The starting design is a 66-residue minibinder that rests two of its helices against an Xcc1710-like domain-containing protein from Betaproteobacteria. The target sequence shown may be one domain of that protein.

Target: MKLHEQRVAHLNTVTGYGPGYIEINGARHAGNLIVVAAAVQSWAVAGFESLQRQDFDPVLSHEPEVVLLGTGLRHRLVHPALTASLARAGVALEAMDTRAACRTYNILVSDGRRVAGALLQEVAGS

Starting design: DYRAYYARIFRRLFEESDDPAVVGESFRNYVRIMRPRFRRAGSEADLAAFTSFMYRLFLEYRRRNR

Predicted starting complex, target first:
Amino acid sequence: MKLHEQRVAHLNTVTGYGPGYIEINGARHAGNLIVVAAAVQSWAVAGFESLQRQDFDPVLSHEPEVVLLGTGLRHRLVHPALTASLARAGVALEAMDTRAACRTYNILVSDGRRVAGALLQEVAGS
Amino acid sequence: DYRAYYARIFRRLFEESDDPAVVGESFRNYVRIMRPRFRRAGSEADLAAFTSFMYRLFLEYRRRNR
Repeated sequence: MKLHEQRVAHLNTVTGYGPGYIEINGARHAGNLIVVAAAVQSWAVAGFESLQRQDFDPVLSHEPEVVLLGTGLRHRLVHPALTASLARAGVALEAMDTRAACRTYNILVSDGRRVAGALLQEVAGS
Repeated sequence: DYRAYYARIFRRLFEESDDPAVVGESFRNYVRIMRPRFRRAGSEADLAAFTSFMYRLFLEYRRRNR
């Protein structure tokens, strides 16, 4: 039993990406995903065009200060109401293409920021 | 010293990328996301200093990879 151990967990960082996968700490993940410093989770969303506020509930459970939305192969603009809704919860939503989100996530997590990557795959259905 | 810490992080990014546009994009995204947070904390001068420092590192990277 590890009581009172204050080990810094290995940071989850993106170590690679391609069509249909994102590699976290050397392990490939297919499908859309949520990544934070301490966890990697599947993100059960239908795709970018149907994103709603509640799709971010599993992301916000990690209490991030900023969410990086990887919008797939190209940067796609989220509806301003979605951005405003997260801002009312004290969370910045920053949309960019998924590869840019992966790189920006790595910088912010290494900076010690409470960042979550909400990442859509670059393939159809994202 | 925050400058030494960030220099190590960004130097690794610079060394892993052959495309100056990708490095520049990553830098611009970081600054865009962090500027409001530095302003709220009253640390805007620190962000300006960091931005200037990172720009000089980017120029050094480009020089090495000519």

The binder's first helix lays Y5, Y6, I9, F10 and L13 along a target helix bearing I107, S110 and D111. Its second helix runs from V22, against target R103, through Y30, I33 and M34, around target L108. At the edge, binder R32 and R37 form salt bridges with target E94 and E65.

All structures and outcomes here are computed rather than measured, so every verdict on binding is a prediction from a modelled interface. Each mutant is made from the best design so far and compared with it.

Problem: Is the Y5H, Y30K mutant predicted to be a weaker or stronger partner for the target?

Solution: Much weaker, it appears, with no reliable pose. In the starting design, Y5 hydrogen-bonds to the backbone of target S110, while Y30 packs against target I107 and L108 and hydrogen-bonds to D111. Histidine has a shorter reach, and lysine brings charge to a greasy patch, so either could be responsible.

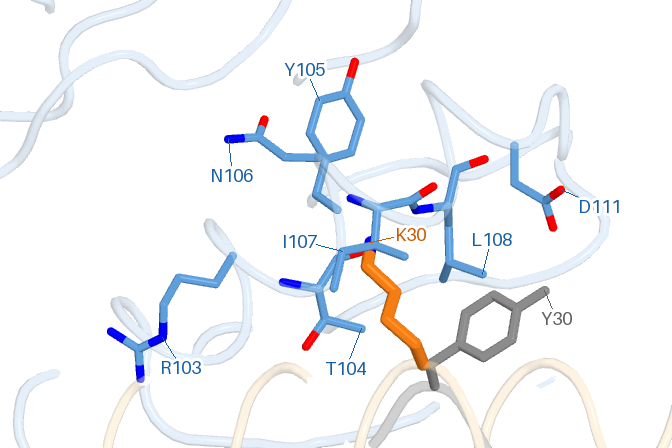
Y30K is overlaid on the earlier pose near target I107, L108 and D111, with the old side chain gray, the new one orange and target residues blue. Dashes in these pictures mark polar contacts in a single prediction; the text goes by what most predictions agree on, which may be fewer bonds.

Problem: Which direction does the modelled affinity move with S26E and R37N?

Solution: Sharply downward, and the binder cannot be placed with confidence. S26 only grazes target R103 and I107, and a glutamate there may be hard to accommodate beside the isoleucine. Loop residue R37 gives up its pairing with target E65, but also an awkward closeness to the positive R113, so its share is unclear.

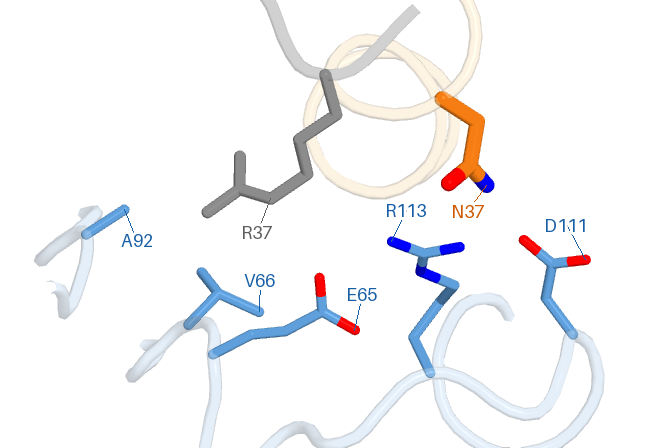
R37N is overlaid on the earlier pose near target E65 and R113.

Problem: Is F10H with R32W predicted to be affinity-enhancing, affinity-reducing or affinity-neutral?

Solution: Strongly affinity-reducing, with no dependable complex. Binder F10 packs against target I107, a job less suited to polar histidine. Tryptophan, meanwhile, cannot supply the charge that pairs binder R32 with target E94.

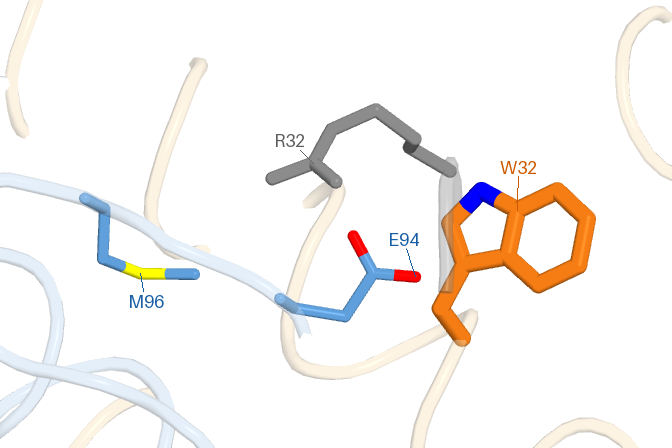
R32W is overlaid on the earlier pose beside target E94 and M96.

Problem: Do I33T and R37G sacrifice predicted binding strength?

Solution: Yes, a great deal, and the pose becomes uncertain. I33, on the second helix, sits against target L108 and E94. Threonine keeps its branched shape but is smaller and more polar, probably covering L108 less well. Glycine removes the side chain at binder position 37 and may loosen the loop.

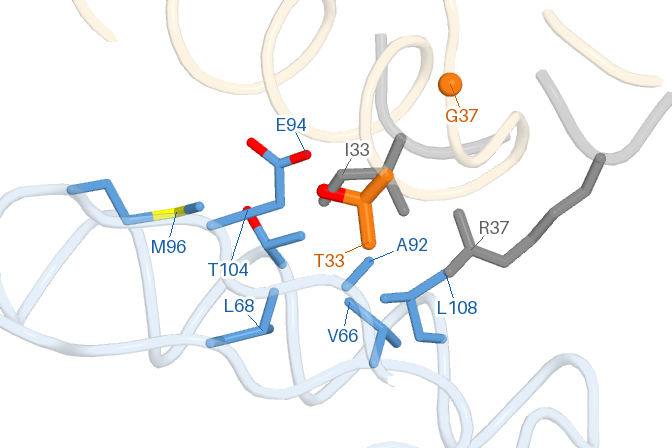
I33T and R37G are shown with target V66, E94 and L108.

Problem: For modelled binding, is the N29T, R32K mutant an upgrade or a downgrade?

Solution: A large downgrade, without a trustworthy pose. Both replacements look mild, but threonine branches close to the backbone and may not fit against target M96 as N29 does. Lysine keeps the charge of R32, though with less reach toward target E94.

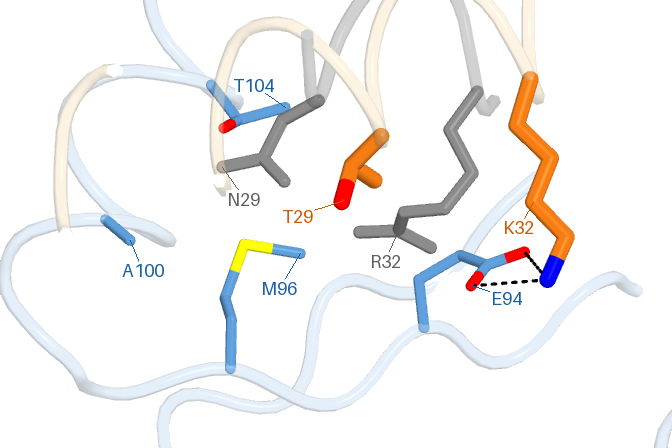
N29T and R32K are shown with target E94 and M96.

Problem: Is the I9L, I33F mutant expected to be a weaker or stronger partner?

Solution: Far weaker, it appears, and no clear binding arrangement emerges. I9 lies against target S110, and I33 against target E94 and L108. Both positions stay hydrophobic, which suggests that shape matters: leucine moves the branch point, and phenylalanine adds a broad, rigid ring.

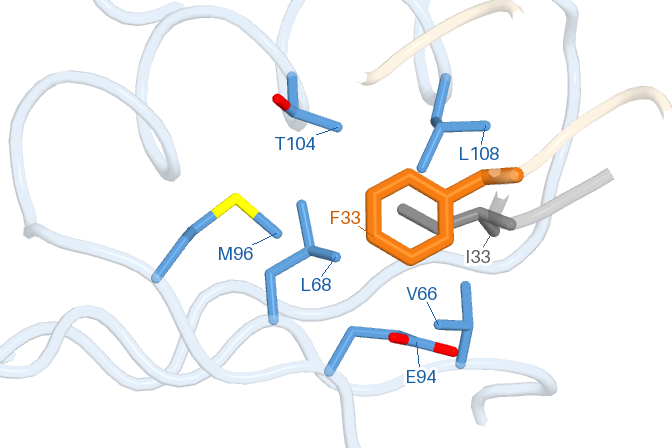
I33F is overlaid on the earlier pose among target V66, E94 and L108.

Problem: Which way does the predicted affinity move with E25L and I33M?

Solution: Steeply downward, with the binder's position left in doubt. Leucine removes the like-charge pairing of binder E25 with target D97, yet no benefit shows. Flexible methionine may fill the space beside target L108 less snugly than I33, though the two effects cannot be separated.

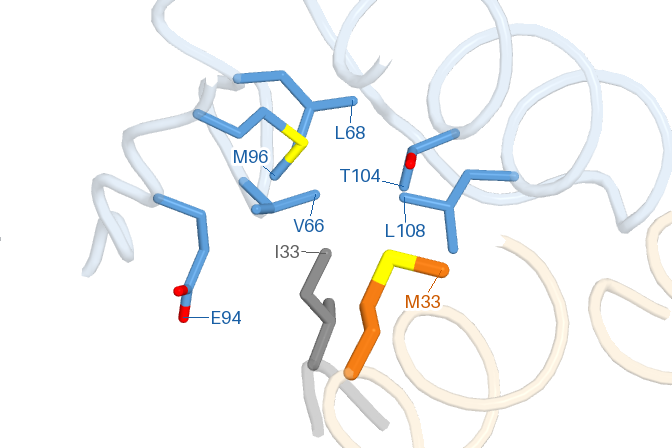
I33M is overlaid on the earlier pose near target E94, M96 and L108.

Problem: Do Y5L, V22A and E25K together count as affinity-enhancing, affinity-reducing or affinity-neutral in the prediction?

Solution: Heavily affinity-reducing, and no convincing pose remains. Leucine lacks the hydroxyl with which Y5 bonds to target S110, and alanine offers target R103 less surface than V22. Lysine at binder position 25 might attract target D97, but could equally be repelled by R103.

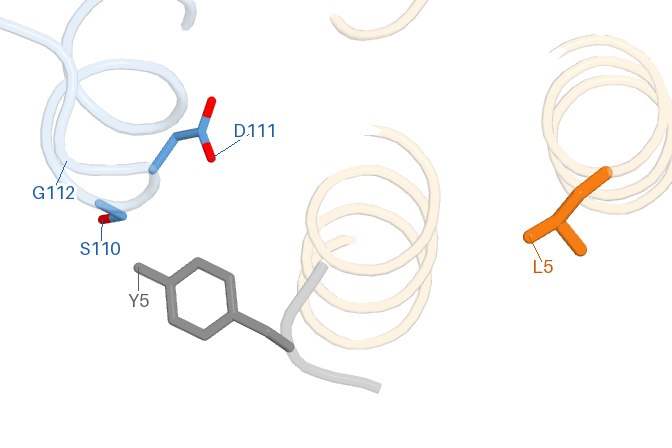
Y5L is overlaid on the earlier pose beside target S110 and D111.

Problem: Does the S26W, I33N, R37W mutant give up modelled binding strength?

Solution: Yes, substantially, and its placement is unreliable. Tryptophan may be too large for the gap between binder S26 and target R103 and I107. Asparagine puts a polar amide where I33 meets target L108, and the other tryptophan changes the charge and bulk of the binder's loop.

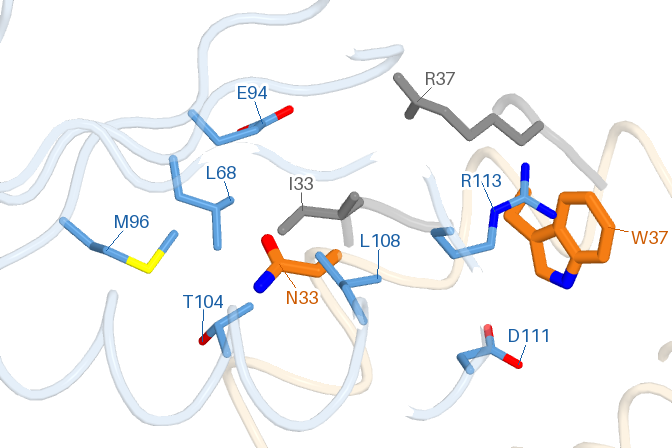
R37W and I33N are overlaid on the earlier pose near target E94, L108 and R113.

Problem: Is the Y5F, Y30F mutant a predicted upgrade or downgrade?

Solution: A downgrade, less severe than the earlier ones but still without a secure pose. Both rings stay and only their hydroxyls go, which points to the hydrogen bonds with target S110 and D111 as useful. The rings' ability to pack may soften the loss.

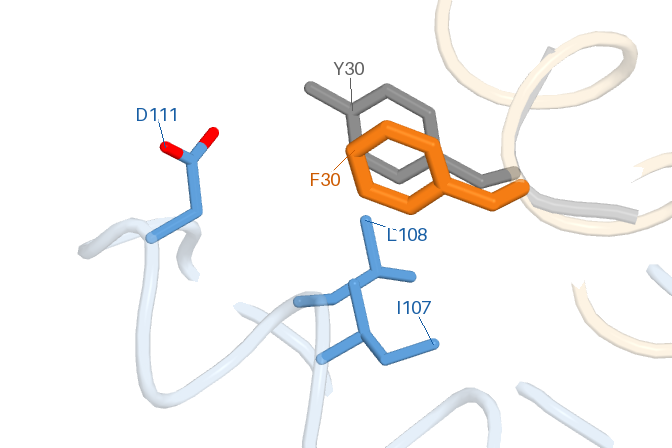
Y30F is shown with target I107, L108 and D111.

Problem: Does the model make the G24A, M34Q mutant a weaker or stronger partner?

Solution: Stronger, it appears, and it becomes the best design so far. Where M34 packs against target L108 and R113, Q34 hydrogen-bonds to R113, a natural partner for its amide oxygen. A24 makes no lasting target contact, but alanine may steady the second helix, so the credit cannot be assigned.

Elsewhere, binder I9 gains packing with target D111 as Y5 loses it. Binder E16 and R37 now lean on target R103 and R113, respectively.

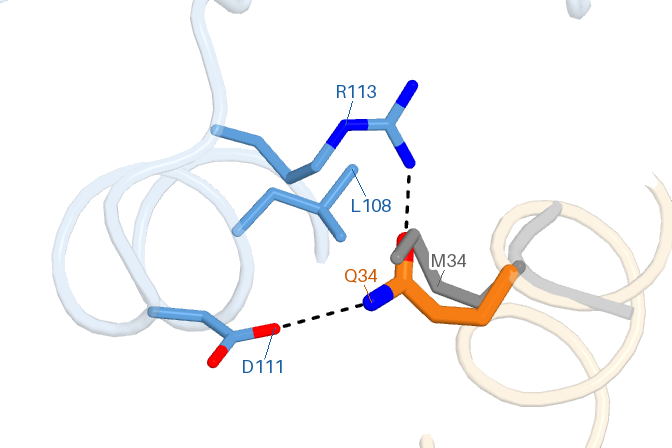
M34Q is shown with target L108, D111 and R113.

Problem: Which direction does the computed affinity take with L13I, S26I and E60D?

Solution: Upward, and all three replacements are carried forward. I26 packs against target R103 and I107, which serine scarcely reaches. A medium-sized hydrophobic side chain plausibly fills this gap better than glutamate or tryptophan, although it is not tested alone.

I13 keeps the leucine's contact with target I107, and D60, on the third helix, stays off the interface. Binder E25 and N29 also pick up packing against target A100 and M96, respectively.

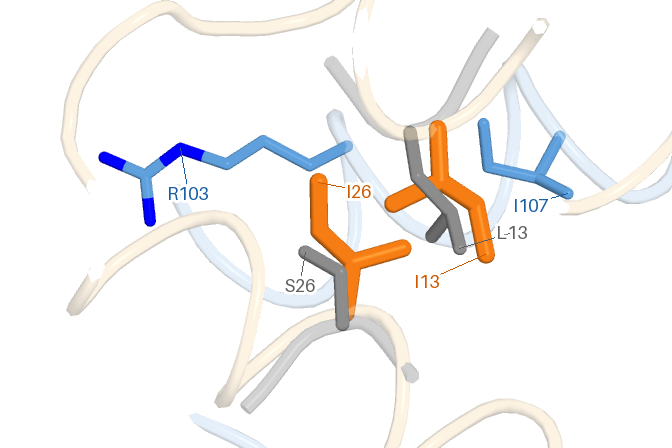
S26I and L13I are shown with target R103 and I107.

Problem: Is I9R with E25Q expected to be affinity-enhancing, affinity-reducing or affinity-neutral?

Solution: Markedly affinity-reducing, with no credible pose. In the best design so far, I9 packs against target D111, and E25 forms a salt bridge with target R103 despite lying near D97. Glutamine forfeits that charge pairing, while arginine may fit poorly in the place of compact isoleucine.

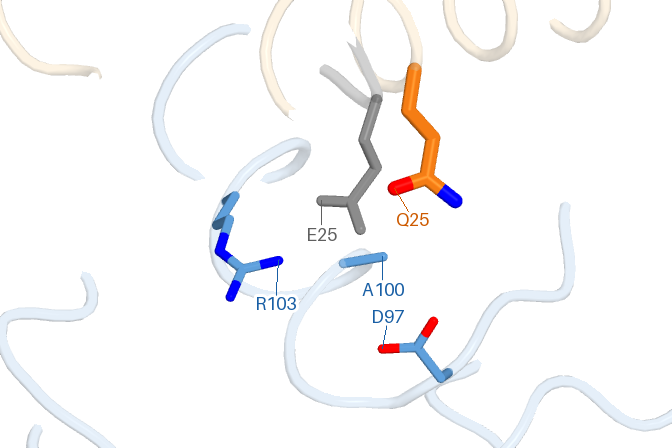
E25Q is overlaid on the earlier pose among target D97, A100 and R103.

Problem: Do I33R and R37H cost predicted binding strength?

Solution: Yes, a lot, and the complex is no longer well defined. Arginine at binder position 33 brings a long, charged side chain to target L108, close to the positive R113, which is a likely mismatch. Histidine also replaces the arginine that pairs with target E65.

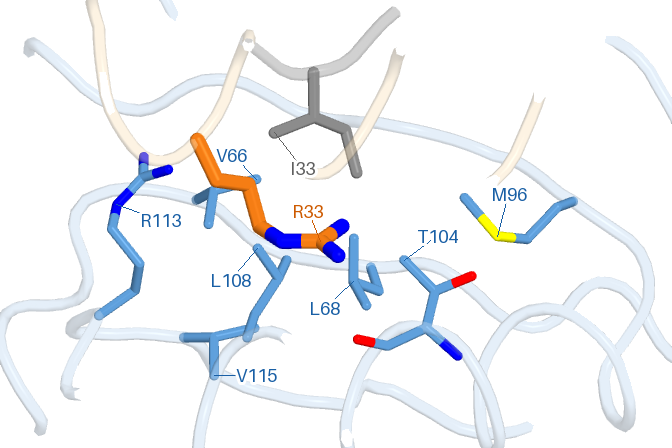
I33R is overlaid on the earlier pose near target V66, L108 and R113.

Problem: For predicted binding, is the R37Q, L59D mutant an upgrade or a downgrade?

Solution: An upgrade, and the new best design so far. Q37 has no persistent target contact, so the salt bridge with target E65 goes, along with the packing and like-charge strain at R113. Relieving that repulsion may help, and the earlier losses involving this position may owe more to the accompanying replacements. D59, on the third helix, is away from the interface, and contacts do not explain any part it plays.

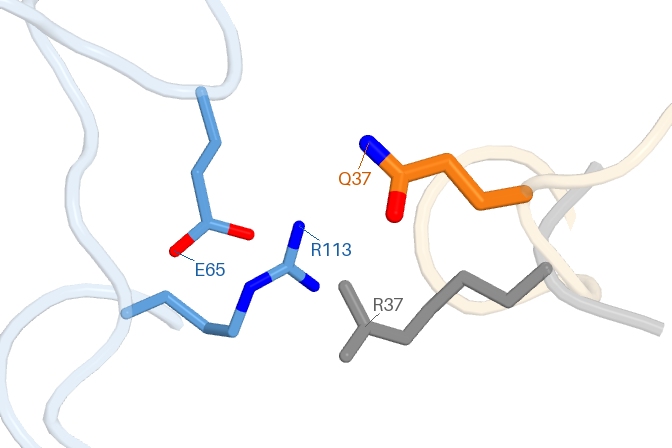
R37Q is shown with target E65 and R113.

Problem: Is the P36R, R62L, R64A mutant modelled as a weaker or stronger partner?

Solution: Apparently neither, so it is not kept. Unlike the proline, loop residue R36 reaches target E94 and forms a salt bridge. Binder Q37 gains a hydrogen bond to target E65, while binder E16 loses its packing on target N106. Positions 62 and 64 of the binder remain off the interface. The changes may simply cancel.

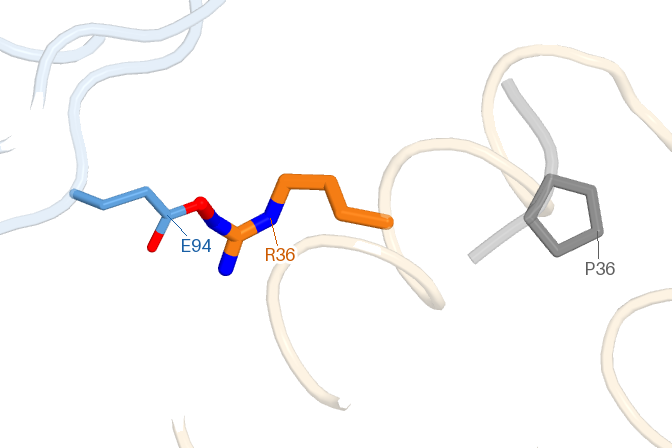
P36R is shown beside target E94, with the old binder laid onto the new pose.

Problem: Where does the predicted affinity go with I9L and N29D?

Solution: Far downward, with no pose to rely on. Leucine reshapes the contact between binder I9 and target D111. Aspartate puts a negative charge where N29 rests on target M96, a poor match for a nonpolar side chain in an already acidic neighbourhood.

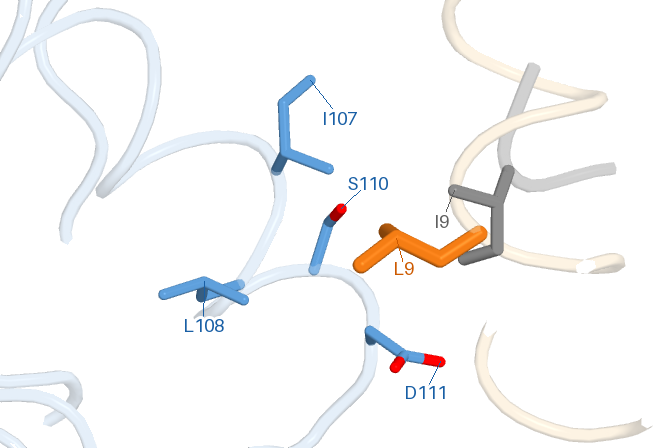
I9L is overlaid on the earlier pose near target I107, S110 and D111.

Problem: Are Y5R, V22T and Q34M together predicted to be affinity-enhancing, affinity-reducing or affinity-neutral?

Solution: Strongly affinity-reducing. R5 forms a salt bridge with target D111, replacing the tyrosine's hydrogen bond and packing. T22 only brushes target R103, and M34 packs against target R113 without glutamine's hydrogen bond. Binder E16 also loses its packing on target R103 and N106, and binder E25 its packing on target A100. The new charge pair seems unable to offset this wider loosening.

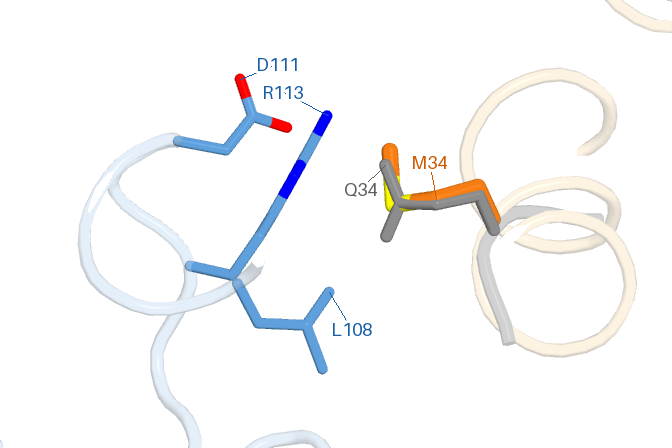
Q34M is shown with target L108, D111 and R113.

Problem: Do P36R and R40K sacrifice modelled binding strength?

Solution: No, strength is roughly preserved, and the best design so far stands. R36 again forms a salt bridge with target E94 and also packs against it, while binder position 40 remains out of steady contact. Since binder R32 already pairs with E94, a second arginine may have little to add.

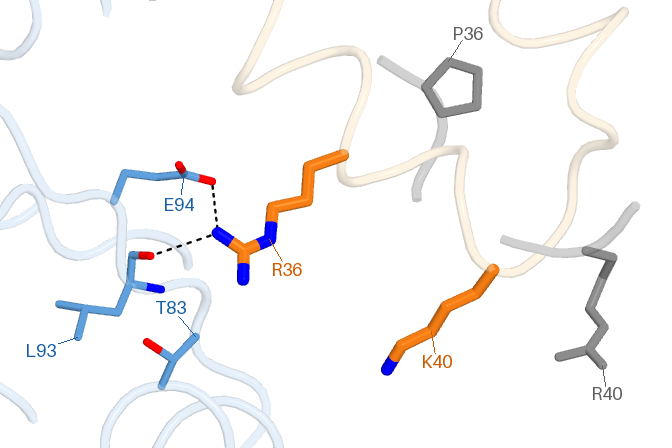
P36R and R40K are shown near target T83, L93 and E94, with the old binder laid onto the new pose.

The best design overall carries L13I, G24A, S26I, M34Q, R37Q, L59D and E60D. It has a confidently modelled interface and is predicted to bind far better than the starting design.

Final design: DYRAYYARIFRRIFEESDDPAVVAEIFRNYVRIQRPQFRRAGSEADLAAFTSFMYRLFDDYRRRNR

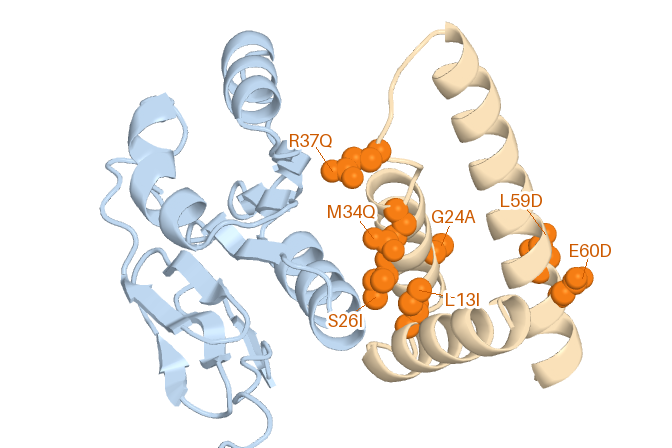
The final complex shows the target in pale blue, the binder in pale orange and the side chains that differ from the start as orange spheres.

The predictions favor a closely fitted hydrophobic centre over target I107 and L108, supplied by binder I13, I26, Y30 and I33, with R12 also packing on I107. Binder V22 and I26 cover target R103, and N29 rests on target M96. Every mutant that replaces I33 or I9 fares much worse, though always with other replacements alongside.

Around that centre, the predictions favor matched polar partners: binder Y5 hydrogen-bonding to target D111 with I9 packed beside it, Q34 for target R113, E16 for target N106, E25 for target R103 and R32 for target E94. A neutral glutamine serves at binder position 37.

They argue against charged, very bulky or undersized side chains in the centre, and against stripping the hydroxyls from both interface tyrosines at binder positions 5 and 30. Extra salt bridges at the rim bring no predicted gain here, so snug packing and well-placed hydrogen bonds look like the better investment.